Biochemist: What is the target, and where is its site?

Structural biologist: It is the bacterial protein MraZ. The site spans strands, loops and helices, mixing hydrophobic and charged side chains. All structures here are computed, as is every verdict on whether a change helps, hurts or preserves binding.

Biochemist: The target sequence is: MSVRGRYQGDGIGLVDDKGRVAIPSALRTTLSANAPKANGKDGGTIIIGAHQKNRCLVAYDPGYVDILAERLDRRESENTSENGEYDYNIKRAAASGEAVPFDGSGRFIMPAFPRFYAGIKGHAFFYGVLDYIEIWDPATLIATDGMPPVVKEMARFYMAEKGVQL

The starting binder, an 88-residue minibinder, is: ESPRSRRKRWLLAGRARNVEEQHDLSDDDRRFFARVKALNERVPSKEELRSLLADARAALAKFDREGEESLESAADFIVVMLQALIAA

What does K8A do in the binder's first helix?

Structural biologist: The starting design has no reliable docked position, so K8 has no assignable partner. Predicted binding is essentially unchanged. The alanine candidate is equally unsettled, and the start remains the incumbent, our best design so far.

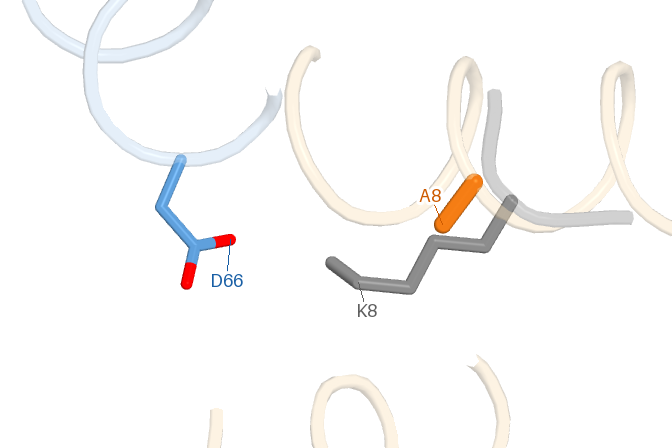
K8A near target D66, with the old side chain gray, the new one orange and target residues blue. Throughout, dashed lines are the polar contacts of just the one model drawn; the text counts only contacts that most of the models share.

Biochemist: And F77Y, in helix 4?

Structural biologist: F77 likewise has no defined contacts yet. Adding the hydroxyl is predicted to weaken binding. With neither design docked reliably, there are no contacts to explain why.

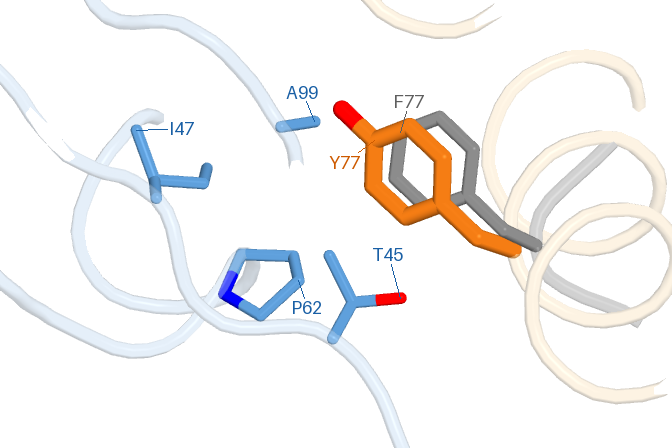
F77Y with target T45, I47, P62 and A99.

Biochemist: What about S70L, in the same helix?

Structural biologist: The serine has no known partner either. This substitution brings a large predicted gain and becomes the incumbent. The binder now docks, with L70 against target P101, F102 and D103. Leucine probably gives it a hydrophobic anchor on this strand that serine cannot supply.

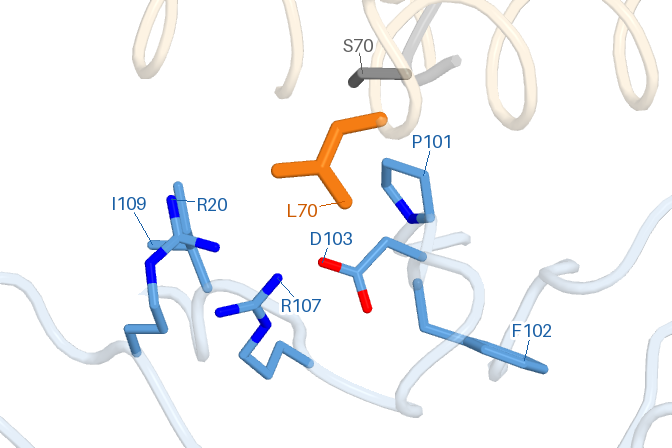
S70L with target P101, F102, D103 and I109.

Biochemist: How does L60R fare in helix 3?

Structural biologist: L60 makes no lasting contact with the target. Arginine comes out ahead in the prediction and is carried forward. It rests against target N39, while binder L70 shifts from target P101 to I109. A polar side chain may suit this polar loop better than leucine.

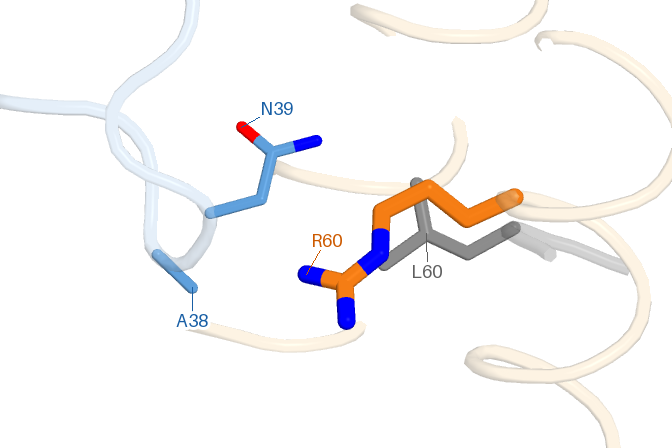
L60R with target A38 and N39.

Biochemist: What happens with E72T?

Structural biologist: Binder E72, in helix 4, forms a salt bridge with target K37 and a hydrogen bond to target N39. The result is a predicted loss. Threonine keeps neither interaction, presumably because it is short and uncharged.

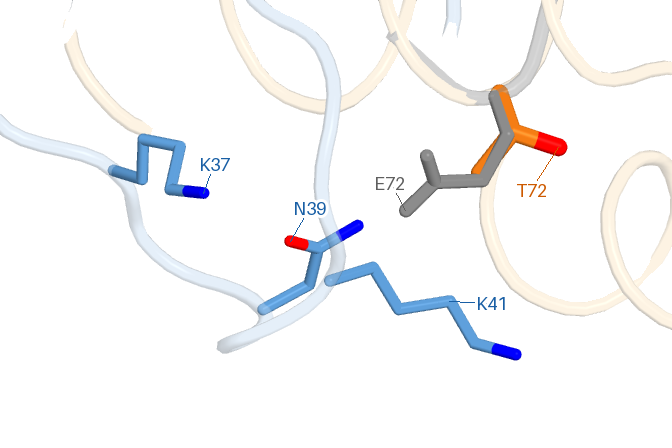
E72T with target K37, N39 and K41.

Biochemist: And W10R, back in helix 1?

Structural biologist: W10 has no consistent target partner at this stage. The prediction hardly moves, so the incumbent stays. Arginine finds no partner either, which probably explains the tolerance.

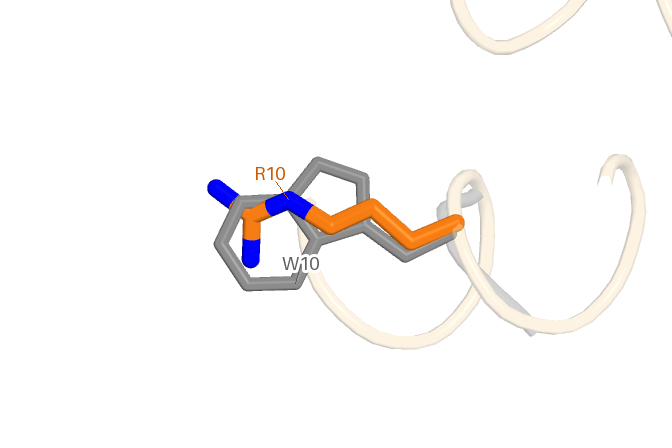
W10R, with no target residue near enough to be drawn.

Biochemist: D64E keeps the charge. What does it do?

Structural biologist: Binder D64, in helix 3, makes a salt bridge with target K41. Glutamate comes out behind in the prediction. It keeps the bridge and also leans on that lysine, but binder N18 loses contact with target E98. The extra length may shift the fit, though the contacts give no clear explanation.

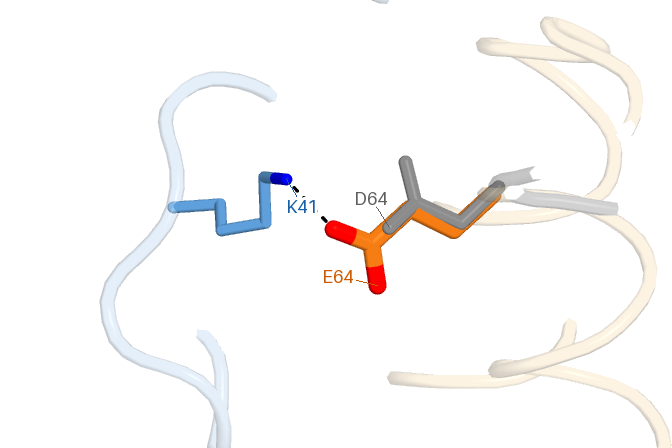
D64E with target K41.

Biochemist: What about E69Y, in helix 4?

Structural biologist: Binder E69 lies against target D103, two negative charges close together. Tyrosine is predicted to weaken binding sharply. It only grazes D103, and the contact between binder N18 and target E98 disappears. Perhaps the bulky ring fits poorly enough to outweigh any relief from repulsion.

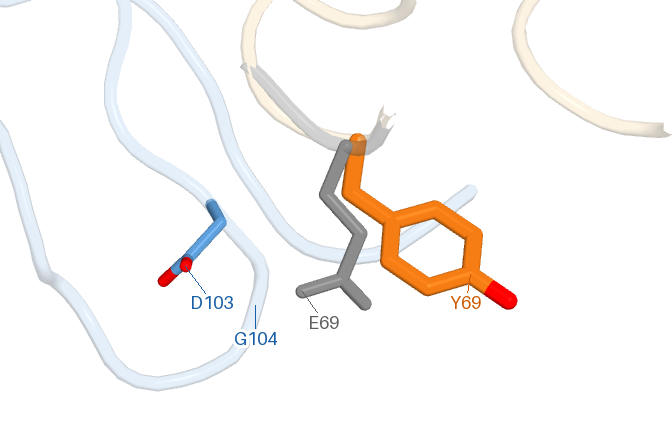
E69Y with target D103 and G104.

Biochemist: Returning to position 64, how does D64Q do?

Structural biologist: It replaces the aspartate paired with target K41, and the prediction is a loss. Glutamine touches the lysine but cannot form a salt bridge. Since glutamate also falls behind, short length and negative charge may both matter.

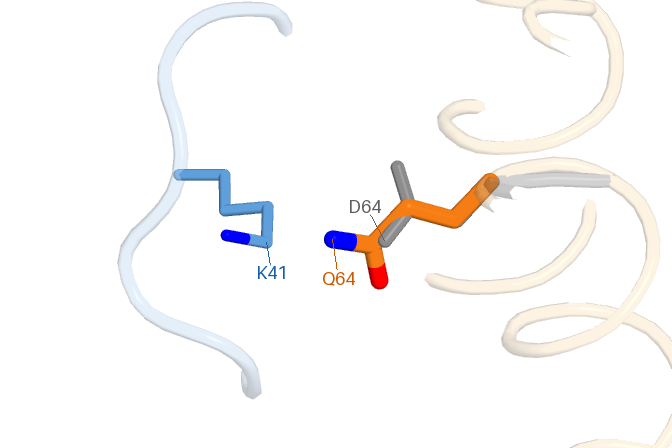
D64Q with target K41.

Biochemist: And F77N?

Structural biologist: In the docked incumbent, F77 sits against target T45, P62 and A99. Asparagine comes out far behind in the prediction. It retains only T45, and binder R4 and R7 lose contacts with target D66. A small polar group probably cannot cover this largely nonpolar patch. Tyrosine's earlier predicted loss hints that even a polar tip is unwelcome.

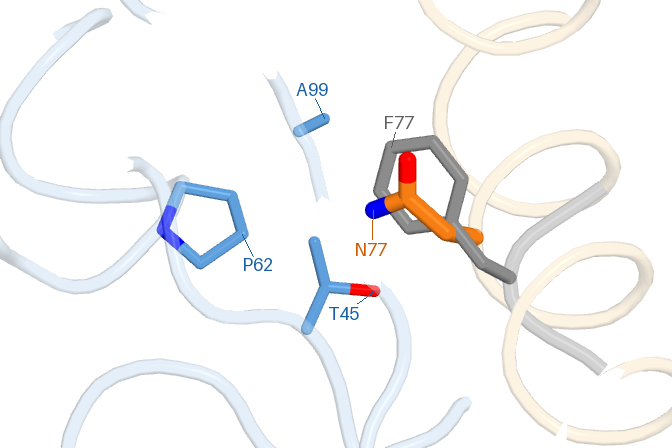
F77N with target T45, P62 and A99.

Biochemist: What does D76F do next door?

Structural biologist: Binder D76 nestles against target K37 and A38 and hydrogen-bonds to the backbone of A38 and N39. The predicted loss is large. The candidate no longer docks reliably, suggesting that those hydrogen bonds, impossible for a phenyl ring, help position the binder.

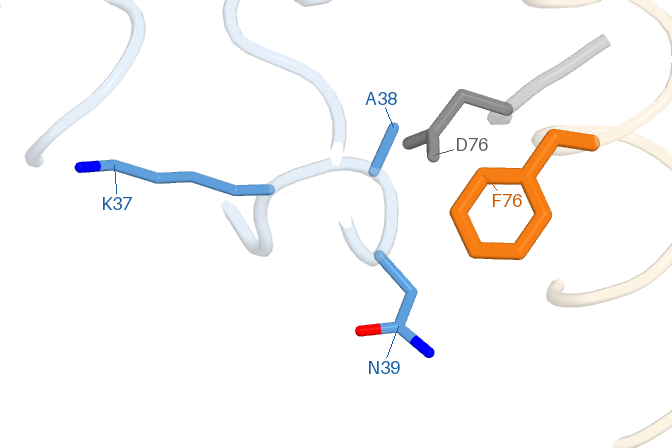
D76F with target K37, A38 and N39.

Biochemist: What about E72L?

Structural biologist: Again this replaces the glutamate holding target K37 and N39. Predicted binding weakens greatly. Leucine touches target K41 instead, while binder R60 and D76 each lose a loop contact. As with threonine, the missing carboxylate is the likely cause.

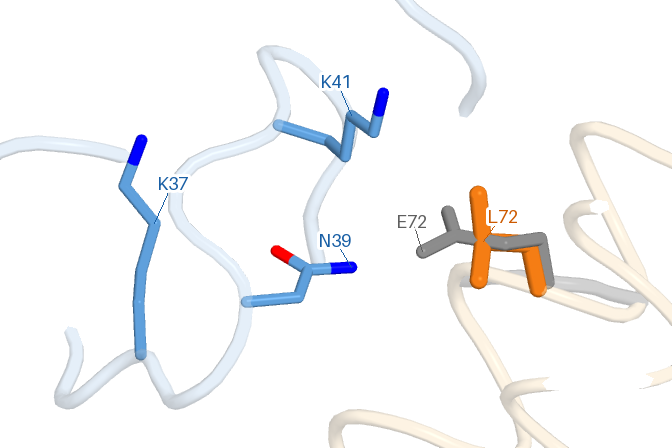
E72L with target K37, N39 and K41.

Biochemist: How about R15Q, in helix 1?

Structural biologist: Binder R15 hydrogen-bonds to target T45 and the A99 backbone, and lies against A99 and P101. Glutamine is predicted to strengthen binding, making this the new incumbent. It keeps only its packing against A99, but binder L11 reaches target I47, and binder S73 gains a hydrogen bond to target K37 and contact with P101. Binder E21 also no longer sits near the like-charged target E98. The smaller side chain may let the helices seat better.

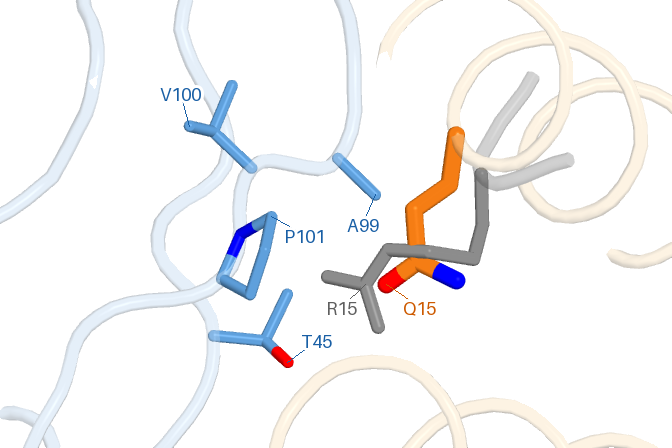
R15Q with target T45, A99 and P101.

Biochemist: And E69Q?

Structural biologist: E69 still sits beside the acidic target D103. The candidate comes out level in the prediction and is not kept. Glutamine preserves the packing and adds a hydrogen bond to the target G104 backbone. Together with tyrosine, this suggests that shape matters more here than charge.

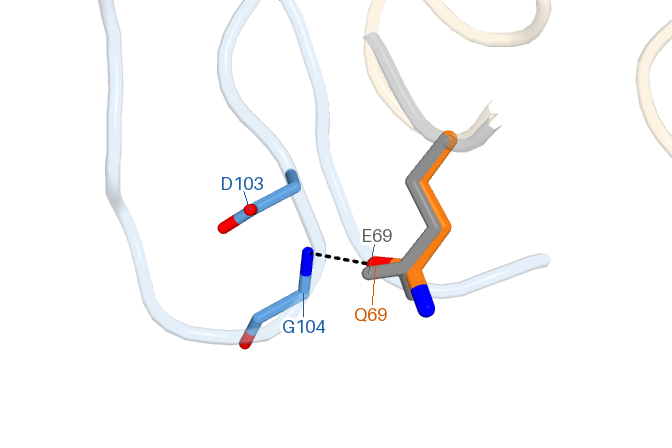
E69Q with target D103 and G104.

Biochemist: What happens with V80N, farther along helix 4?

Structural biologist: Binder V80 touches target A38. There is no appreciable predicted change, and valine stays. Asparagine gives up that contact while others are gained and lost elsewhere, so it appears dispensable.

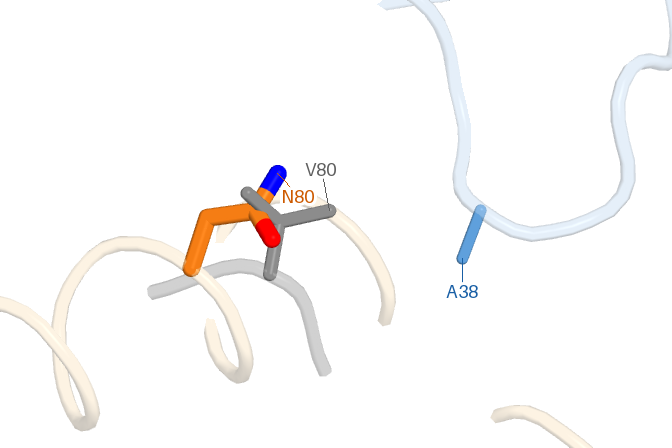
V80N with target A38.

Biochemist: And A74L?

Structural biologist: Binder A74, also in helix 4, rests on target P101. Leucine produces a steep predicted loss. It still touches the proline, but binder R4 loses its salt bridges to target D66 and E70. The added bulk probably tilts the binder, disturbing helix 1.

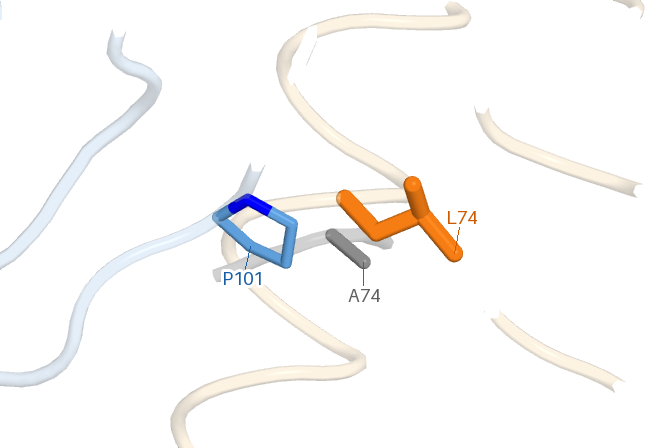
A74L with target P101.

Biochemist: What does L11E do in helix 1?

Structural biologist: Binder L11 contacts target I47 and V65. The substitution is predicted to weaken binding. Glutamate keeps only V65, and two polar links go: binder R4 to target E70, and binder S73 to target K37. A charge is probably ill suited to this hydrophobic spot.

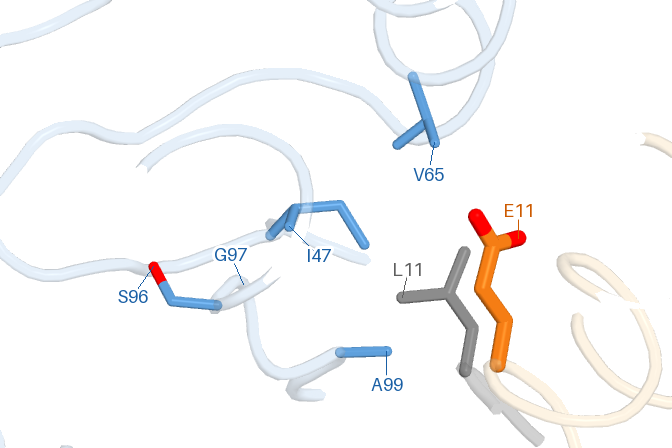
L11E with target I47 and V65.

Biochemist: And R60Q?

Structural biologist: Binder R60 lies against target N39. Predicted binding holds about steady, so arginine remains. Glutamine scarcely brushes N39, which suggests that the earlier gain owes more to replacing leucine with something polar than to arginine's charge or contact.

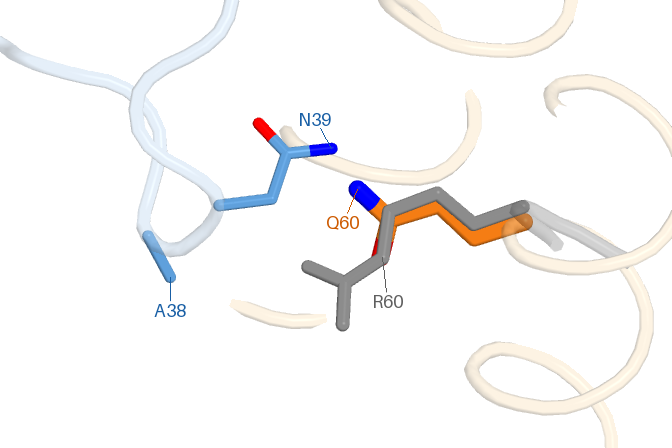
R60Q with target A38 and N39.

Biochemist: Which design comes out best overall?

Structural biologist: The one carrying S70L+L60R+R15Q, which docks confidently and is far ahead of the start in predicted binding.

Its sequence is: ESPRSRRKRWLLAGQARNVEEQHDLSDDDRRFFARVKALNERVPSKEELRSLLADARAARAKFDREGEELLESAADFIVVMLQALIAA

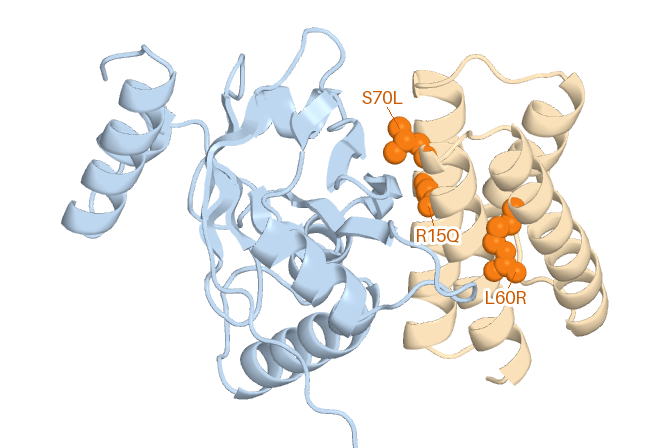
The final complex, with the target pale blue, the binder pale orange and side chains differing from the start as orange spheres.

Biochemist: So what does this target want from a binder?

Structural biologist: The predictions favor hydrophobic side chains of the right size: binder L70 against target F102, D103 and I109, F77 against target T45, P62 and A99, L11 against target I47 and V65, and a small A74 over target P101.

They also favor acids facing the target's lysine-bearing loop: binder E72 for K37 and N39, D76 for the loop backbone, and the short D64 for K41. Binder R4 and R7 pair with target D66 and E70, although no candidate tests them directly.

Elsewhere on the binder, glutamine is preferred to arginine at 15, either does at 60, and glutamate or glutamine serves at 69. The predictions argue against bulk at 69 or 74, polar groups at 11 or 77, and replacing any of those three loop-facing acids.